User: The target is a tRNA (guanine-N(7)-)-methyltransferase from Pseudomonadota, and the binder is an 83-residue minibinder.
Target sequence: MTERPYRKVRSFVNRPGRLTNAQRRALNQLFPRWGIDFGAPIDMQDLFNRETTRVLDIGFGDGEALLTLAANNPTIDYLGIEVHEPGIGHLLLLLEQAGITNVRIIQHDAVEVISDMLLDCQFDAVNLFFPDPWPKKRHHKRRLIQPAFINDVSRILKANGLLHITTDWDNYAEHIRETLKKNGLFSLINEDKSLPLMCRPPTKFERRGKRLGHNVTDFYFCLK
Starting binder: EDEFIEIFAFLKKEYKKYNPKEFTLEDLAELLRKALKKFPDLSEDDLHRYINVLQAVPGMPKFSQEELDRVGDEVWKEYEKNR

Co-folded model of the target and the binder:
Amino acid sequence: MTERPYRKVRSFVNRPGRLTNAQRRALNQLFPRWGIDFGAPIDMQDLFNRETTRVLDIGFGDGEALLTLAANNPTIDYLGIEVHEPGIGHLLLLLEQAGITNVRIIQHDAVEVISDMLLDCQFDAVNLFFPDPWPKKRHHKRRLIQPAFINDVSRILKANGLLHITTDWDNYAEHIRETLKKNGLFSLINEDKSLPLMCRPPTKFERRGKRLGHNVTDFYFCLK
Amino acid sequence: EDEFIEIFAFLKKEYKKYNPKEFTLEDLAELLRKALKKFPDLSEDDLHRYINVLQAVPGMPKFSQEELDRVGDEVWKEYEKNR
């Protein structure tokens, strides 16, 4: 069987929110400047017109962390994948305001982008910050981090590439650890905040979560 | 959040009045005080949100996260005491 129905389980649940007028304008008028339509395979060097460190940000949400990373690291190129239109619109407005040139965005399901558009060994790092935890046991098959997904990520990472995963849900943290351990392609390594690829800006939700007593776990997995 | 973009544009405009080579944490605190005066409905979480995205403004010095958090806490504590 070559078709896998689980590939249609969302890496993101498309939860259409109400677009502001500014976000609607951004999606119509700003997307062509930073956006890439889903389609044929792309080469990262053609996309950014330079050879430098490359990071994939899967599910960037409202994009504020991605914006901050790109601004602080102008010699790093970032490709962001997201399906949530209000979040994409928000990021586009910020990219315009900040004059950011080292970010490109794909509005599409991340599993399909990785499978159909991204070539082997293209990224120095993959960031997966706060993927949906699907806390109810009957929904665990909807979790993005599954064996097939981890194999797909390993394919697009360069040798010694970094997979950086963050969660504030303890059950999902346990799932992530077990999945990567069984996969065997990655070594869990220690945080080193002197390295730009291991720096994660705080999100608006993280400060709120800490006040509610939620633990945030950052995993740093290095491709063997 | 249309208001978020409006407030960010205000902060960027006010930041341009400073010399970027001499911009200090105290200047950042003053910038944040101006924002709270103009937009009094900002929450503490909103204030810290704006501090973090201000890092993307061209020419902004790179402050540590610890410094940014401290400025936000200090400005908020002062604001809360005086309102």
What is the site like?

Model: It combines a helical surface, with leucines L67, L93 and L94 among polar residues such as E64, T68, N72, H90 and Q97, and a basic stretch around K204 and R207. T20 and its neighbors lie by the binder's N-terminus. Binder helices 1 and 3 make most of the contacts. Every structure and outcome here reflects a computational prediction, not a laboratory measurement.

User: The starting binder is our working design. In the first trial, would V53I make it bind any differently?

Model: Yes, it is predicted to bind more weakly. Binder V53, in helix 3, rests against target E64, as does the isoleucine, but binder K12 loses a hydrogen bond to target Q97. The extra bulk may shift how the binder sits. Valine stays.

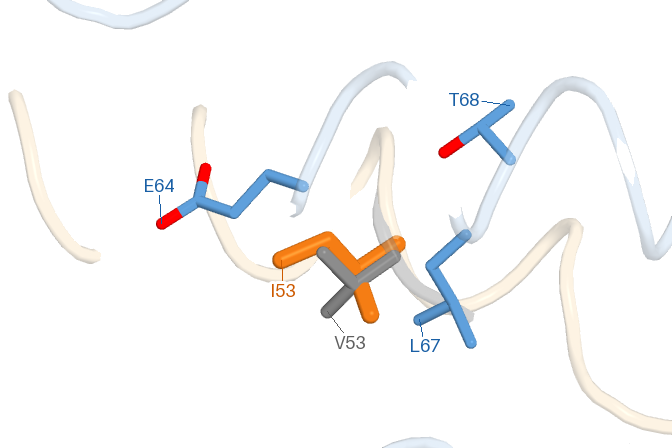
V53I near target E64, L67 and T68, with the old side chain gray, the new one orange and target residues blue. Throughout, dashed lines are the polar contacts of just the one model drawn; the text follows the consensus of the predictions, so the two can differ.

User: Is binding diminished with A9V+D45E?

Model: No, predicted binding is enhanced. In helix 1, A9 only grazes target Q97, whereas valine packs against it. In helix 3, the longer acid at position 45 moves its salt bridge from target R211 to R208. Binder Q55 loses its packing against target T68. Either substitution could be responsible, and both enter the working design.

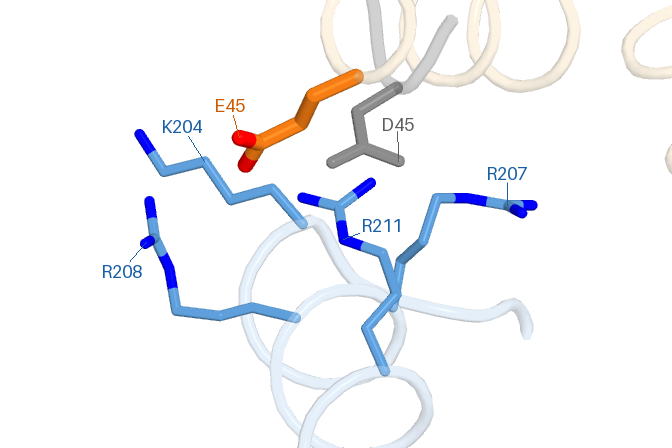
D45E with target K204, R207, R208 and R211.

User: Is the binder worse after K12S+H48Q?

Model: Yes, it is expected to bind far worse, and no reliable bound arrangement emerges. K12, in helix 1, normally hydrogen-bonds to target Q97, including its backbone, while H48, in helix 3, packs against and hydrogen-bonds to target R207. Serine probably lacks the reach and glutamine lacks the flat ring, but their effects cannot be separated. Both are discarded.

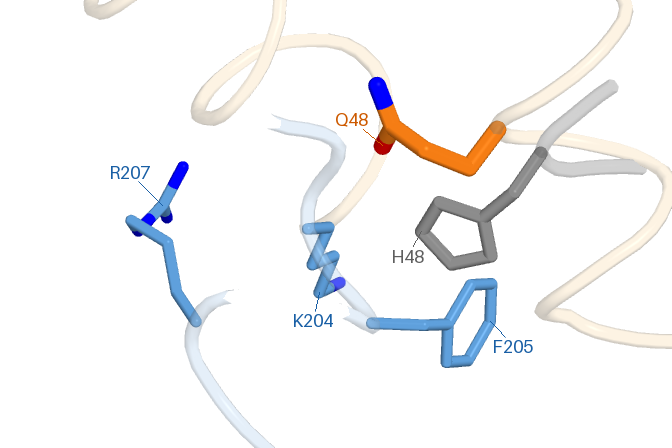
H48Q beside target K204, F205 and R207.

User: Would F4I+F39Y change binding?

Model: No, the prediction is essentially unchanged. F4, in helix 1, lies against target H90 and L94; isoleucine keeps H90 and trades L94 for E64. Loop position 39 makes no lasting target contact either way. Other gains and losses may cancel: binder F8 reaches target A98, for example, while binder V53 leaves target L67. The pair is not adopted.

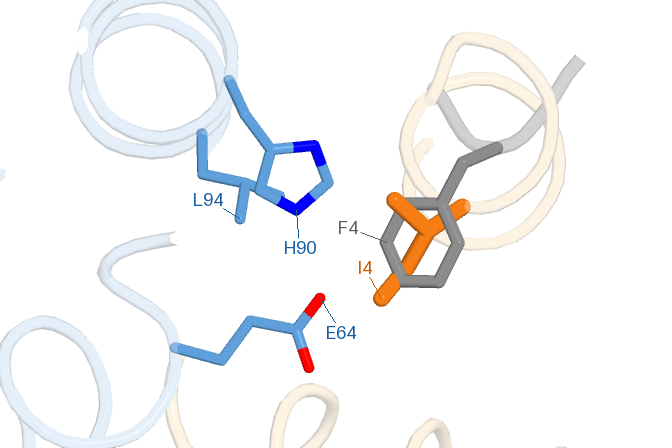
F4I among target E64, H90 and L94.

User: Does E1L diminish binding?

Model: Yes, modelled binding is diminished. In the working design, N-terminal E1 touches target N21, hydrogen-bonds to the backbone of A22 and forms a salt bridge with R25. Leucine holds none of these, which suggests that an oily side chain suits this polar edge poorly. Glutamate stays.

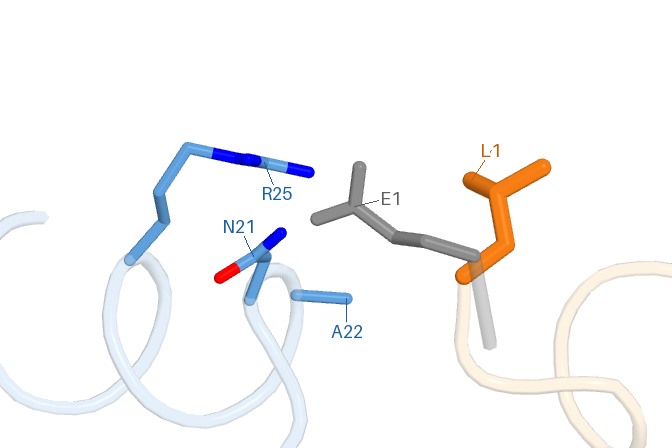
E1L near target N21, A22 and R25.

User: Does A56S make a worse binder?

Model: Yes, far worse in the prediction, which cannot place the binder with confidence. A56, in helix 3, sets its methyl group against target L67. Serine adds only a hydroxyl, but burying that group against a leucine without a hydrogen-bond partner is probably costly. Alanine is kept.

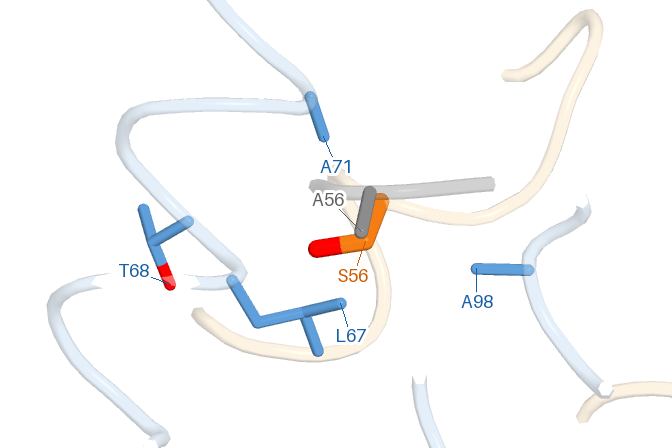
A56S with target L67, T68, A71 and A98.

User: Would binding be any different with N52D+V53S?

Model: Yes, it is predicted to be much weaker. Both positions are in helix 3. N52 just brushes target T68 and P202, while aspartate forms a salt bridge with R207. However, serine at 53 gives up valine's packing against target E64 and L67. That loss may outweigh the new charge pair, though the aspartate could also be unfavorable. Neither is kept.

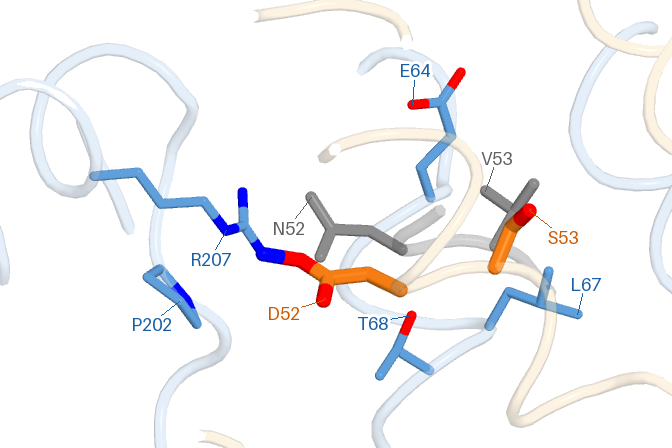
N52D+V53S with target E64, L67, T68, P202 and R207.

User: Is binding reduced in the E1H+Q65T variant?

Model: Yes, computed binding falls sharply. Histidine at the N-terminus merely skims target T20, giving up glutamate's contacts with N21, A22 and R25. In helix 4, Q65 lies against target P202, whereas the shorter threonine only grazes R207. Binder R49 also leaves target K204. Loosening both edges of the interface may explain the drop, and the working design stands.

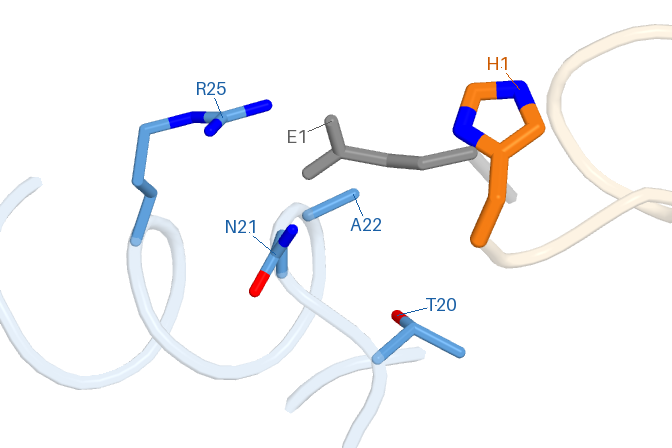
E1H near target T20, N21, A22 and R25.

User: Is the binder worse with E1W+F4H?

Model: Yes, predicted binding is far worse, with no dependable docked structure. Tryptophan puts a bulky ring in place of the acid that meets target N21, A22 and R25. Histidine makes the ring against target H90 and L94 smaller and more polar. Either could be a poor match, so both are dropped.

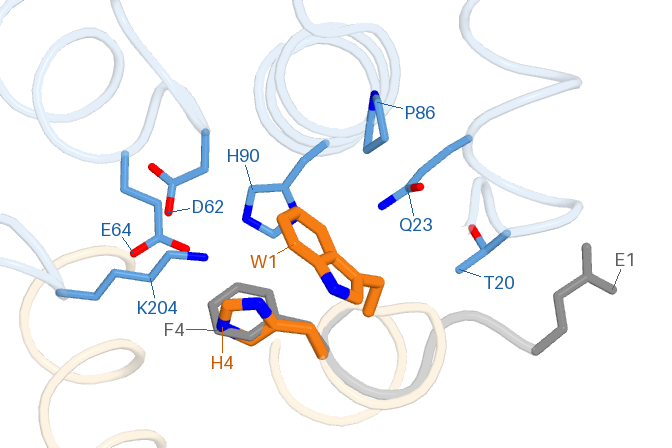
E1W+F4H laid onto the earlier design's pose, with target residues including T20, Q23, E64 and H90.

User: Would R49F+A56V alter binding?

Model: Yes, it is expected to be much weaker, and the binder's position becomes uncertain. R49, in helix 3, forms a salt bridge with target E64 and lies along K204 despite their like charges. Phenylalanine cannot make that bridge, and valine at 56 may crowd target L67. The trial does not say which matters more, and neither carries forward.

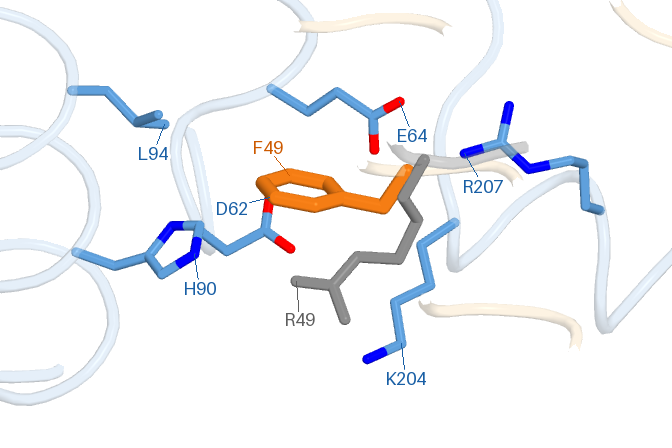
R49F amid target D62, E64, H90, L94, K204 and R207.

User: Is binding diminished by I5V+N52K?

Model: Yes, greatly in the prediction, which finds no convincing complex. I5, in helix 1, nestles against target L93 and L94, and valine offers them less hydrocarbon. Lysine replaces the lightly touching N52 with a long, positive side chain that target R207 might repel. Both explanations are tentative, and the pair is set aside.

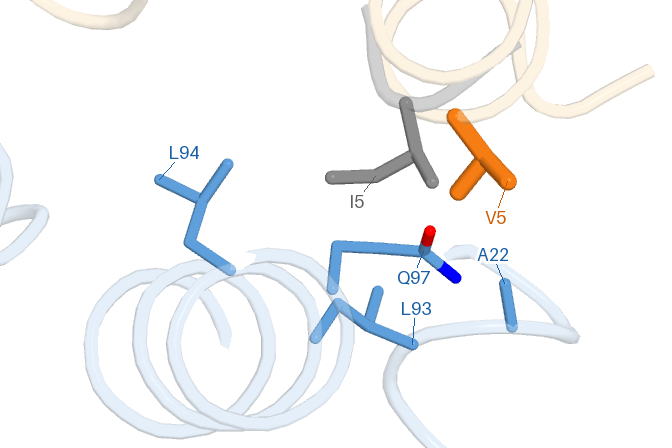
I5V laid onto the earlier design's pose, with target A22, L93, L94 and Q97.

User: Does E3K leave us with a worse binder?

Model: No, it is predicted to bind better. Position 3, in helix 1, has no persistent target contact with either charge. Binder Q55 regains its packing against target T68, while binder E1 loses its salt bridge with target R25, so that bridge appears dispensable. The contacts do not clearly explain the gain. E3K joins the working design.

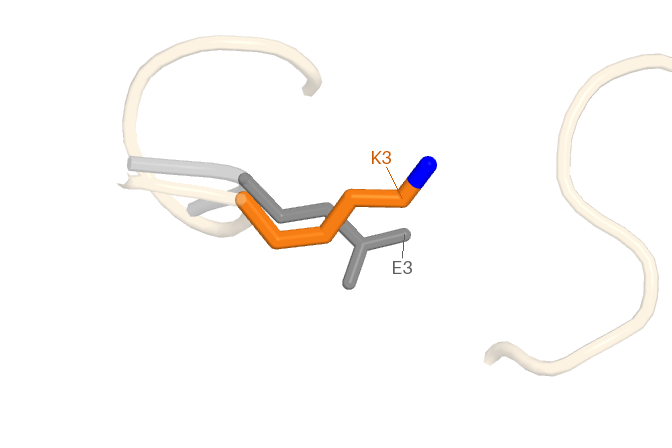
E3K, with no target residue close enough to be drawn.

User: Would Y79F make any difference to binding?

Model: Yes, modelled binding is weaker. Neither ring at this helix 4 position stays in contact with the target, yet binder R49 and Q55 lose their packing against target K204 and T68, respectively. The tyrosine hydroxyl may help maintain the binder's own shape. Y79 stays.

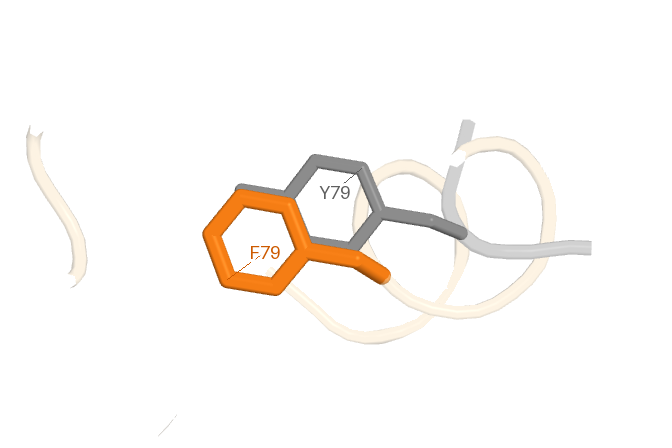
Y79F, with no target residue near enough to show.

User: Is binding diminished with Q55A?

Model: Yes, predicted binding declines. Q55, in helix 3, packs against target T68 and hydrogen-bonds to N72, whereas alanine makes only glancing contact with T68, A71 and N72. Binder F4 and R49 gain some packing, apparently too little to replace glutamine's reach and amide group. Glutamine is retained.

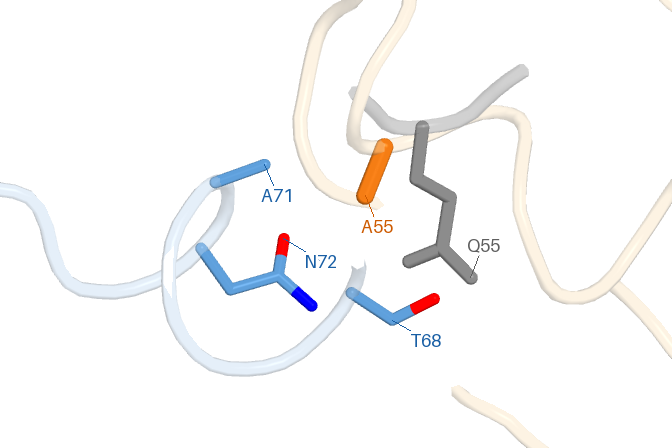
Q55A beside target T68, A71 and N72.

User: Is the binder worse after F4I+V53I?

Model: Yes, it is computed to bind far worse. Both positions keep their target partners, H90 for position 4 and E64 and L67 for position 53, although binder D2 loses its hydrogen bond to target T20 and approaches the like-charged E64. V53I was unfavorable alone, while F4I was tolerated alongside F39Y, but both were tried in earlier designs. Together they may shift the binder's seating. Neither is kept.

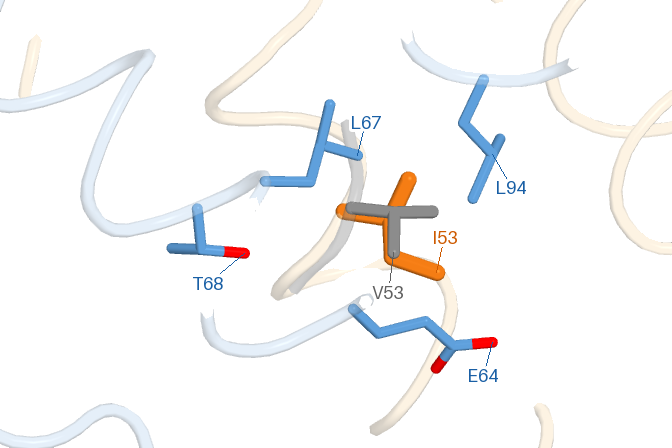
V53I with target E64, L67, T68 and L94.

User: Would K12Y affect binding?

Model: Yes, it is predicted to be much weaker, with no trustworthy binding geometry. This substitution alone removes the lysine that hydrogen-bonds to target Q97. Considered with the earlier serine variant, it suggests that a long, flexible side chain with a charged donor suits this spot, and a hydroxyl is no substitute. K12 stays.

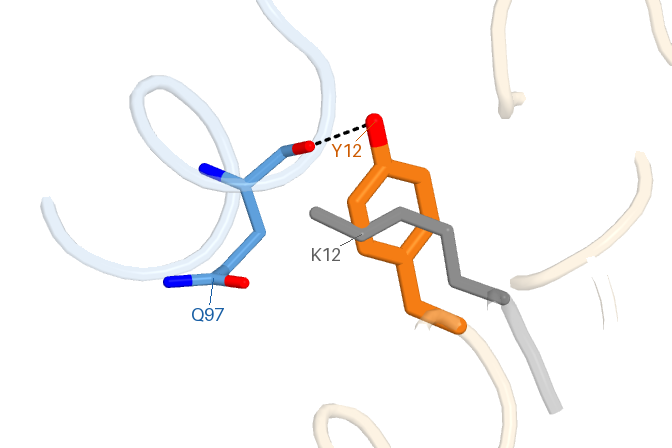
K12Y next to target Q97.

User: Is binding diminished in the F39Y+E74K variant?

Model: No, it is predicted to be enhanced. Neither loop position 39 nor helix 4 position 74 holds a target contact before or after. Binder E1 picks up packing against target N21, which hardly explains the result. F39Y appeared earlier in a neutral pair, hinting at E74K, but neither is tested alone. Both enter the working design.

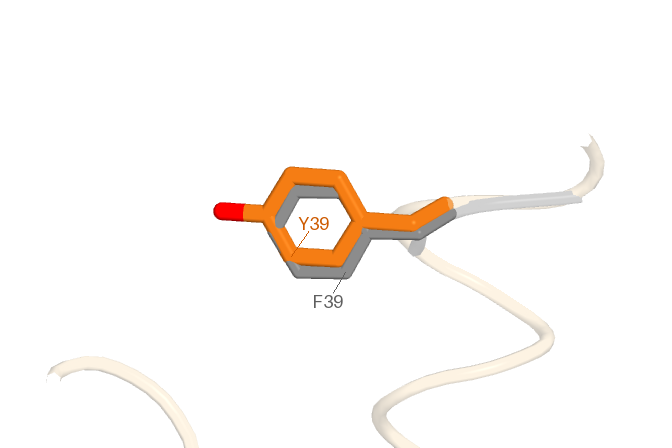
F39Y, with no target residue within drawing range.

User: Which design is best overall?

Model: The one carrying E3K+A9V+F39Y+D45E+E74K. It has a confidently modelled interface and is predicted to bind far better than the start.
Final sequence: EDKFIEIFVFLKKEYKKYNPKEFTLEDLAELLRKALKKYPDLSEEDLHRYINVLQAVPGMPKFSQEELDRVGDKVWKEYEKNR

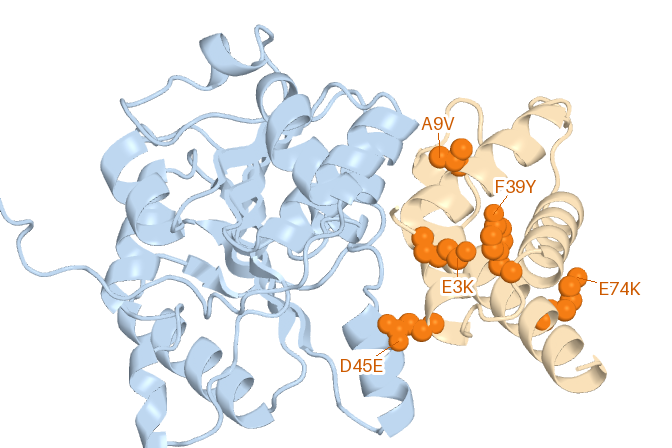
The whole final complex, with the target pale blue, the binder pale orange and side chains that differ from the start as orange spheres.

User: What does this target want from a binder?

Model: The predictions favor closely fitted nonpolar side chains bordered by long polar ones. In binder helix 1, F4, I5, F8 and V9 cover target H90, L93, L94 and Q97, and K12 hydrogen-bonds to Q97. In helix 3, small nonpolar V53 and A56 fit against target L67, while Q55 reaches T68 and N72. Single substitutions give the clearest support for K12, V53, Q55 and A56.

The favored design also pairs binder R49 with target E64, sets binder H48 and D73 against target R207, and rests binder E45 on target K204, though these contributions are not isolated. Polar E1 and D2 meet target N21 and T20.

The predictions argue against leucine at binder position 1, tyrosine at 12, extra bulk at 53, alanine at 55 and a hydroxyl at 56. Positions outside the interface count too: the predictions favor lysine at 3, tyrosine at 79, and Y39 with K74 as a pair, for reasons the contacts leave open.